# Mutational analysis of a nanobody against a bacterial glycoside hydrolase family 57 protein

The surface covered by the binder was largely helical, combining hydrophobic and charged side chains, and was bordered by strand and loop segments. It belonged to a bacterial glycoside hydrolase family 57 N-terminal domain-containing protein, of which the sequence shown may be one domain. The binder was a 125-residue nanobody (VHH), numbered sequentially along its chain.

Target sequence: MGFIKIKLKKRKDIVKFNFLYSLHQHLGWPRSDKYNPEQIYIYTTDDLFDINKKVLFRIKNWVSFDII

Starting binder: DVQLVESGGGLVNPGGSLRLSCAASGRTISNHVVGWFRQAPGKEREFVVAILPDGDTIDAVSLEGRFTISRDNAKNTVYLQINSLRPEDTAVYYCASQRVIYGDDYIGLFVSIYWGQGTLVTVSS

Co-folded model of the target and the binder:
Amino acid sequence: MGFIKIKLKKRKDIVKFNFLYSLHQHLGWPRSDKYNPEQIYIYTTDDLFDINKKVLFRIKNWVSFDII
Amino acid sequence: DVQLVESGGGLVNPGGSLRLSCAASGRTISNHVVGWFRQAPGKEREFVVAILPDGDTIDAVSLEGRFTISRDNAKNTVYLQINSLRPEDTAVYYCASQRVIYGDDYIGLFVSIYWGQGTLVTVSS
């Protein structure tokens, strides 16, 4: 049990990220920070960590963000 | 509830064009992300293109600009223009929508994606 933290370069890209990530079932639970919505915590299980990383690299084709 | 009905599919020659429609009822989709997907026989459904409420788009990397999405909020309808059709574009095309959540809400959590029934596009070989 853990999380992956990302930071969007553009706050408005939260909409694109949410859509693209939502296309993948059973990967995890993304939650944005209440006061800094460009900071997203993706809660997931250890066995899904590598799959999440691969999905995030594909999403980088459309959304600019750093994995922290 | 949102109900999505695709139309405009049919048989076309290579090099031709089609415009698909995705008409929504039940709720307005002006605040939704609306996307097009396709599924060829024996293949997995793949993402084609989507349009955001502000008009920005998400385009699949490999489609060479042949697919153009547009939105008409007055008709509660989204369109897909497909140009320079090729036999490999043969597929059932689906539209899908997701309501946008702003402000203090969680991202992705319990946000439903609504799917249409699909419209068949066949490009002769």

All structures and effects described here were computed, with each outcome judged at the predicted interface, and none was measured. Each candidate was made from, and compared with, the best design so far, termed the baseline.

## 1. V33T and G108D

V33T in CDR1 and G108D in CDR3 had a positive predicted effect. Thr33, similar in shape to valine, still lay against target Phe19. Gly108 had offered a backbone hydrogen bond to target Asn18, whereas Asp108 packed against and hydrogen-bonded to target Trp29. Binder Ile107 also gained a main-chain hydrogen bond with target Ser32. Better anchoring of CDR3 was a plausible cause, although neither mutation was isolated. Both entered the baseline.

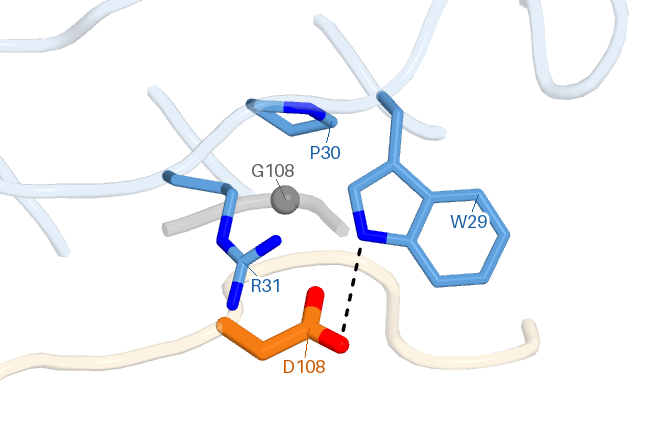
G108D near target Trp29, Pro30 and Arg31, with the old binder laid onto the new pose (old side chain gray, new orange, target residues blue). These views use one predicted model apiece and draw its polar contacts as dashes; the text counts only contacts that most of the models share.

## 2. D56L, L109A and S112V

The predicted effect of D56L, L109A and S112V was strongly negative, and no reliable pose emerged. In the baseline, Asp56 in CDR2 formed a salt bridge with target Lys16, which leucine could not reproduce. Leu109 in CDR3 nestled among target Ile14, Pro30, Arg31 and Ile40, a space that alanine would probably underfill. Ser112 had only grazed target Gln25, making the other two mutations likelier causes. The baseline was retained.

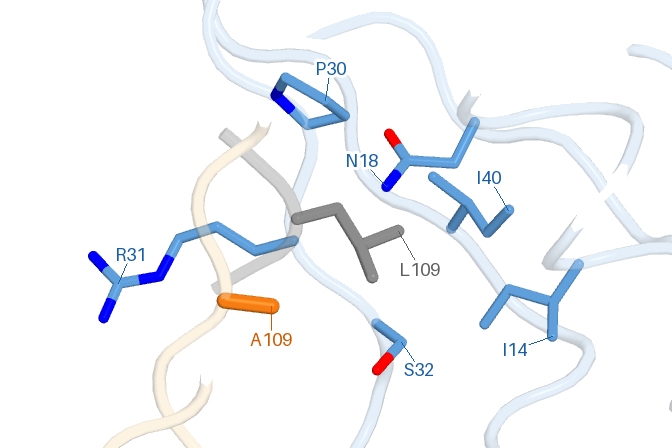
L109A laid onto the earlier pose, among target Ile14, Asn18, Pro30, Arg31, Ser32 and Ile40.

## 3. D105P and V111T

Combining D105P and V111T in CDR3 gave a negative predicted effect. Pro105 rested against target Lys34 as aspartate had, and Thr111 kept valine's marginal contact with target Asn18 and Ser22, though not with Gln25. These small differences did not explain the decline, and neither mutation was kept.

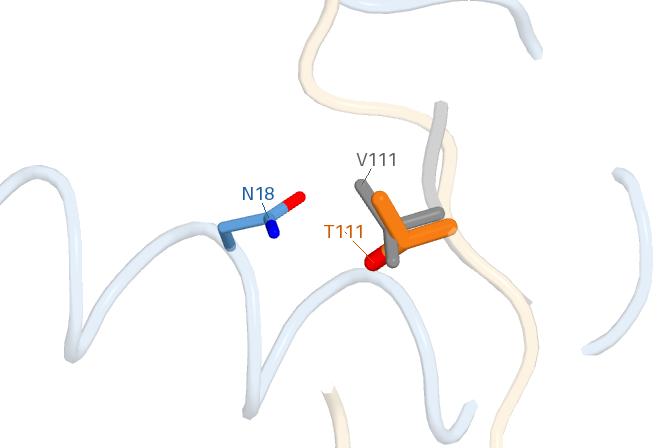
V111T beside target Asn18.

## 4. G103D and F110N

With G103D and F110N, both in CDR3, the predicted effect was neutral. Gly103 had made no consistent contact, while Asp103 formed a salt bridge with target Arg11. Asn110 replaced phenylalanine against target Trp29. The new charge pair may have offset a loss of aromatic packing, or both changes may have mattered little. The baseline stood.

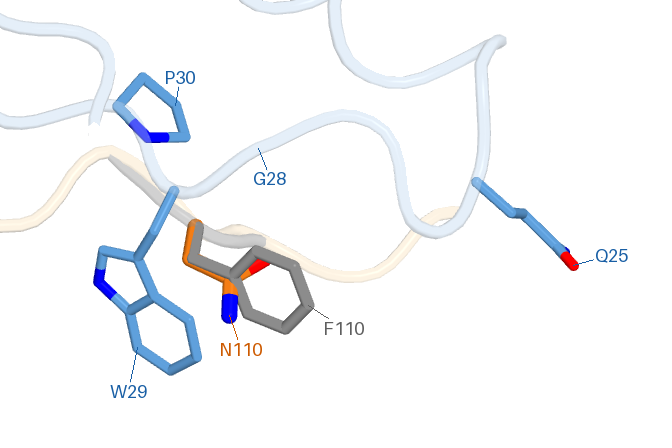
F110N near target Gln25, Gly28, Trp29 and Pro30.

## 5. L52Y, Y106D and I113N

L52Y, Y106D and I113N produced a large negative predicted effect, leaving the binder without a credible placement. Leu52 in CDR2 had packed against target Val15 and Lys16, where tyrosine might have been too bulky. In CDR3, Tyr106 had covered target Arg31 through Lys34 and hydrogen-bonded to Arg31, while Ile113 had met target Ser22 and Leu23. Small polar replacements would be expected to sacrifice much of that packing. Any of the three could have been responsible, and all were discarded.

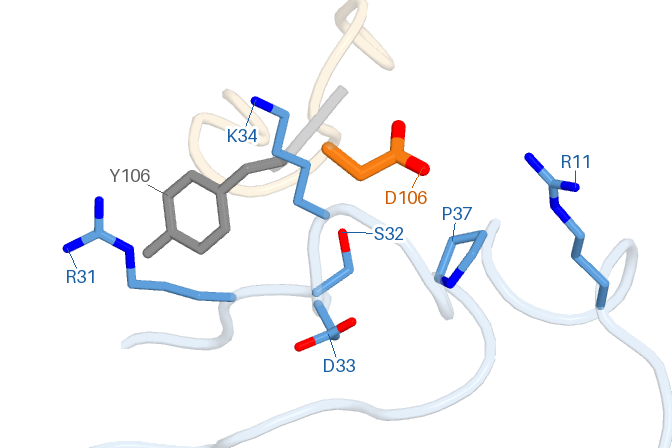
Y106D laid onto the earlier pose, near target Arg11, Arg31, Ser32, Asp33, Lys34 and Pro37.

## 6. D56E, I58R and L109I

For D56E, I58R and L109I, the predicted effect was sharply negative, with no dependable pose. Glu56 preserved the charge that had paired with target Lys16 but lengthened the side chain. Ile58, also in CDR2, had packed against target Lys16, Leu20 and Trp62, so arginine would bring positive charge beside a lysine and into a greasy patch. Isoleucine at 109 branches closer to the backbone and might have disturbed leucine's main-chain hydrogen bond with target Pro30. The baseline was unchanged.

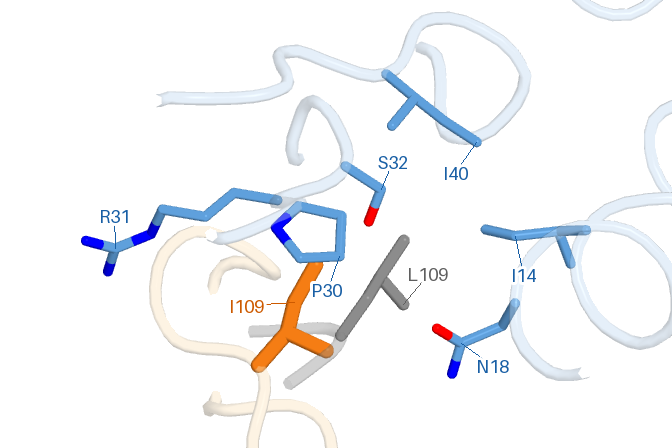
L109I laid onto the earlier pose, among target Ile14, Asn18, Pro30, Arg31, Ser32 and Ile40.

## 7. G103D, F110N and S112P

Together, G103D, F110N and S112P had a positive predicted effect. Asp103 made no steady contact here, Asn110 took phenylalanine's place against target Trp29, and Pro112 lost serine's faint contact with target Gln25. Because candidate 4 differed only in lacking S112P, the proline accounted for the advantage in this background. The contacts offered no explanation, but proline restricts the backbone and may have steadied CDR3. All three mutations joined the baseline.

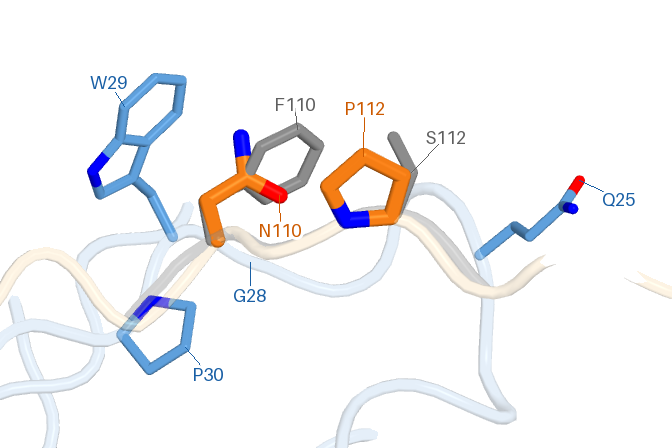
F110N and S112P near target Gln25, Gly28, Trp29 and Pro30.

## 8. T33V, D103G and P112S

The reversions T33V, D103G and P112S had a negative predicted effect. Val33 packed against target Phe19 as threonine had, and positions 103 and 112 made no persistent contact in either form. Binder Tyr106 even gained contacts with target Ile14, Ser32 and Pro37. The decline was consistent with a structural role for Pro112, without isolating it. The baseline kept Thr33, Asp103 and Pro112.

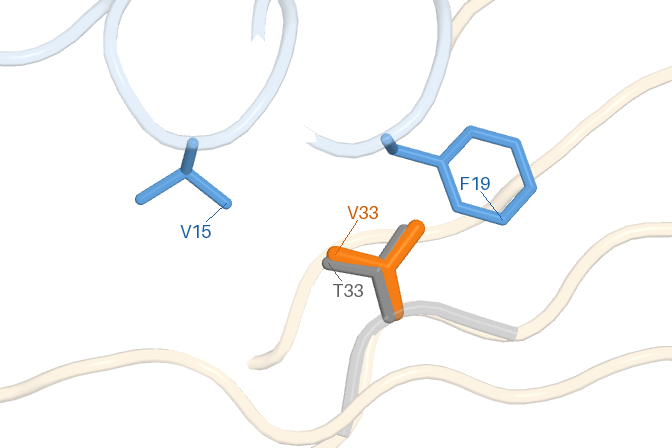
T33V beside target Val15 and Phe19.

## 9. T28S and D105P

T28S and D105P made no appreciable predicted difference. Position 28 in CDR1 had no steady contact with the target as either residue, and Pro105 brushed target Lys34 as lightly as aspartate had. Framework Val61 picked up packing against target Trp62. Both mutated sites appeared peripheral in this baseline, which was retained.

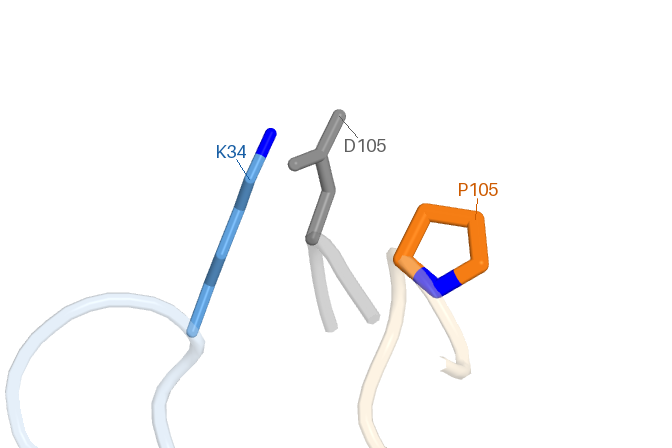
D105P beside target Lys34.

## 10. Q98S and L109E

A strongly negative predicted effect followed Q98S and L109E, and the complex could not be modelled with confidence. Gln98 in CDR3 had packed against target Phe19 and hydrogen-bonded to its backbone and to target Ser22, a reach that serine probably lacked. Glu109 would put a charge where leucine had fitted among target Ile14, Asn18, Pro30, Arg31 and Ile40. Neither was adopted. Alanine, isoleucine and glutamate at 109 had each accompanied loss of the pose, though always alongside other mutations.

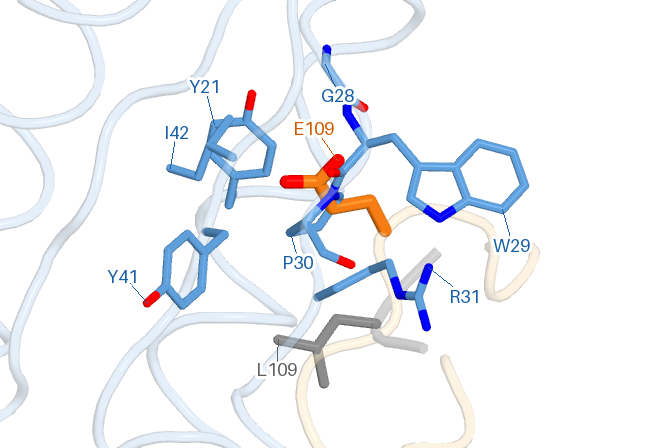
L109E laid onto the earlier pose, near target Tyr21, Gly28, Trp29, Pro30, Arg31, Tyr41 and Ile42.

## 11. A50G, I107S and D108S

The predicted effect was negative for A50G, I107S and D108S. Gly50 in CDR2 lost alanine's packing against target Phe19. Ser107 exchanged isoleucine's packing and main-chain hydrogen bond at target Ser32 for a backbone bond to Arg31. Ser108 gave up aspartate's hold on target Trp29 and merely skimmed Pro30 and Arg31. Binder Ile58 also lost target Leu20. New contacts from binder Phe47, Thr57 and Trp115 apparently did not compensate for the smaller side chains, and the baseline stayed.

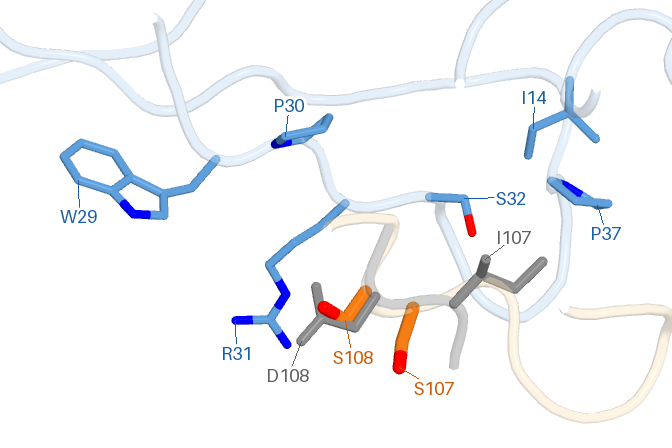
I107S and D108S near target Ile14, Trp29, Pro30, Arg31, Ser32 and Pro37.

## 12. D105P and I107V

D105P with I107V was essentially neutral in its predicted effect. Pro105 lightly touched target Ser32 through Lys34, where aspartate had grazed only Lys34. Val107 lost isoleucine's packing against target Ser32 but preserved the main-chain hydrogen bond, suggesting that a slightly smaller branched residue could support the same local conformation. Neither mutation was carried forward.

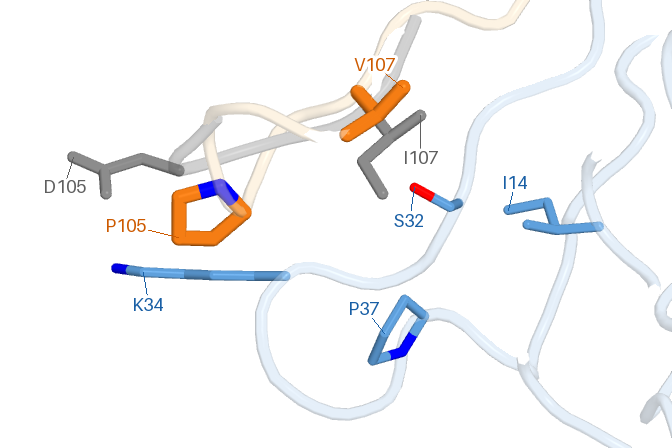
I107V and D105P near target Ile14, Ser32, Lys34 and Pro37.

## 13. D104G and V111T

D104G and V111T yielded a positive predicted effect. Position 104 made no steady contact before or after, and Thr111 remained, like valine, at the margin of target Asn18 and Ser22. The changes lay elsewhere: binder Asp103 formed a salt bridge with target Lys34, Asp105 reached target Arg11, and Leu109 lost its backbone hydrogen bond to target Asn18. Glycine may have let the neighboring aspartates turn toward these basic residues. V111T had also appeared in the unfavorable candidate 3, but with a different partner and baseline, so its contribution remained unresolved. Both mutations were adopted.

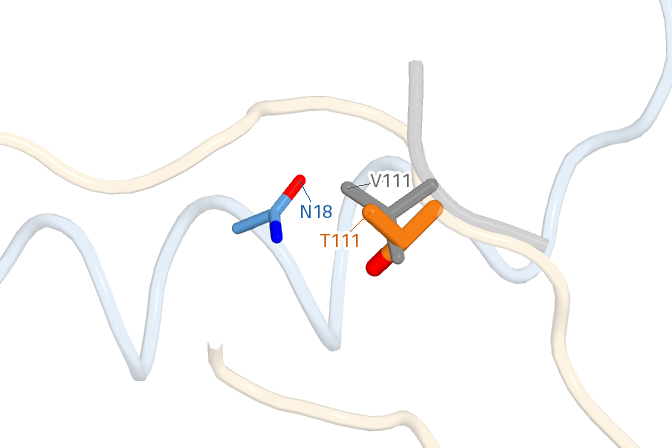
V111T beside target Asn18.

## 14. I58D and Y106E

I58D and Y106E carried a large negative predicted effect. Asp58 still touched target Lys16 but lost isoleucine's packing against Leu20 and Trp62. Glu106 only skirted target Ser32 through Lys34, whereas tyrosine had lain against Asp33, Lys34 and Pro37. Binder Phe47 gained target Leu20, but Ala50 lost target Phe19, Asp56 its salt bridge and Asp59 its backbone bond to target Trp62. Replacing packing residues with acids seemed to loosen both CDR2 and CDR3, and the baseline was kept.

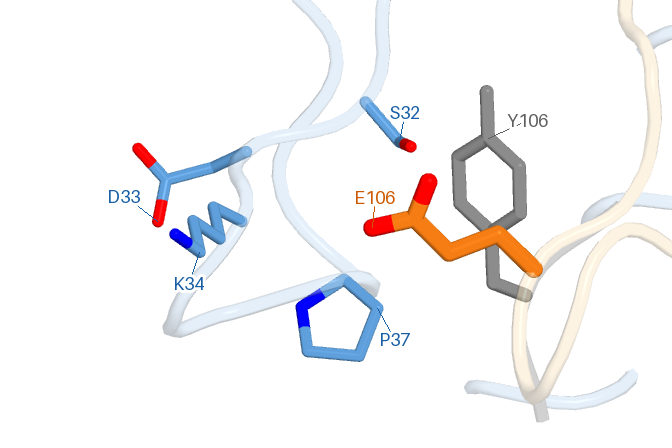
Y106E near target Ser32, Asp33, Lys34 and Pro37.

## 15. G35A and Y106W

For G35A and Y106W, the predicted effect was negative. Ala35 in CDR1 packed against target Phe19, which glycine had scarcely reached, but binder Ala50 lost that contact. Trp106 hydrogen-bonded to target Ser32 and kept Lys34, while giving up tyrosine's packing against Asp33 and Pro37. Binder Asp103 lost packing against target Lys34, and Asp108 a backbone bond to target Asn18. The added bulk may have displaced existing contacts. Neither mutation was retained.

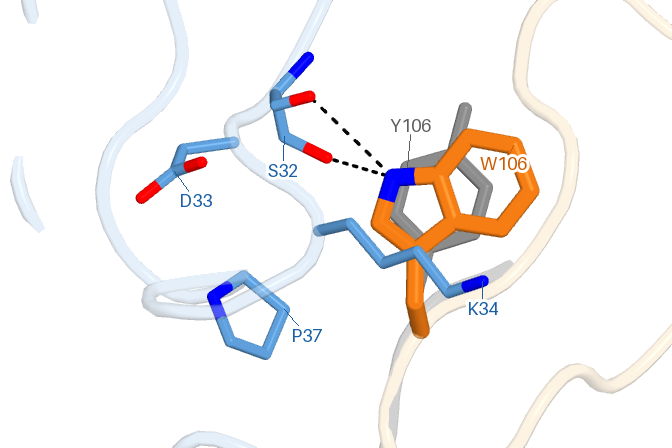
Y106W near target Ser32, Asp33, Lys34 and Pro37.

## 16. G35R, P53S and D59S

The predicted effect of G35R, P53S and D59S was severely negative, with no trustworthy pose. Arginine at 35 would probably crowd target Phe19, which glycine had only grazed. In CDR2, Pro53 had lightly touched target Val15 and may have shaped the loop. Asp59 had bonded to target Trp62 through its backbone, which serine could in principle also do. The causes were not separable, and the baseline remained.

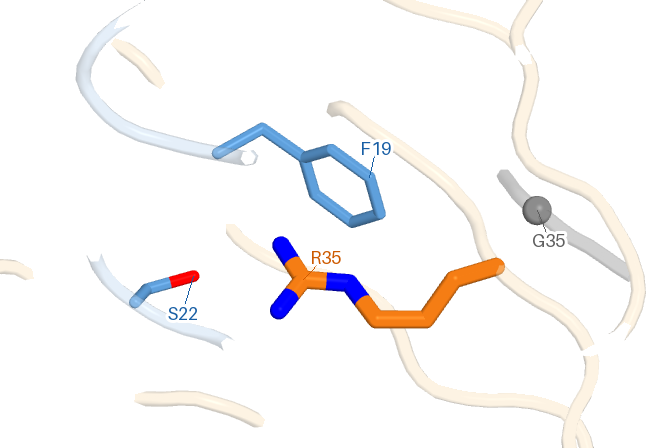
G35R laid onto the earlier pose, beside target Phe19 and Ser22.

## The resulting design and the preferences of the target

Candidate 13 was the best design, carrying V33T, G103D, D104G, G108D, F110N, V111T and S112P. Its interface was confidently modelled, and its predicted improvement over the start was large.

Final binder: DVQLVESGGGLVNPGGSLRLSCAASGRTISNHTVGWFRQAPGKEREFVVAILPDGDTIDAVSLEGRFTISRDNAKNTVYLQINSLRPEDTAVYYCASQRVIYDGDYIDLNTPIYWGQGTLVTVSS

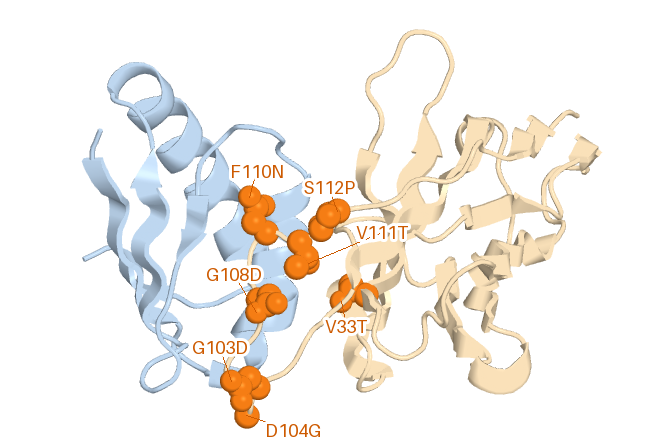
The final complex, with the target pale blue, the binder pale orange and side chains differing from the start as orange spheres.

The predictions favored close packing along the target helix. Target Phe19 was enclosed by binder Thr33, Phe37, Ala50 and Gln98, with small Gly35 nearby. Hydrophobic Leu52, Ile58 and Ile113 covered target Val15, Leu20, Leu23 and Trp62, while polar Gln98 and Asn110 hydrogen-bonded to target Ser22. Toward the target's strand and loop, the favored residues were leucine at 109, tyrosine at 106 and isoleucine or valine at 107.

Acidic side chains suited the basic rim, where binder Asp56, Asp103 and Asp105 paired with target Lys16, Lys34 and Arg11, respectively. Pro112, and possibly Gly104, appeared to help through loop conformation. With the caveat that mutations were always made in groups, the predictions argued against charges at 58, 106 or 109, added bulk at 35 or 52, and any tested replacement of Asp56 or Leu109.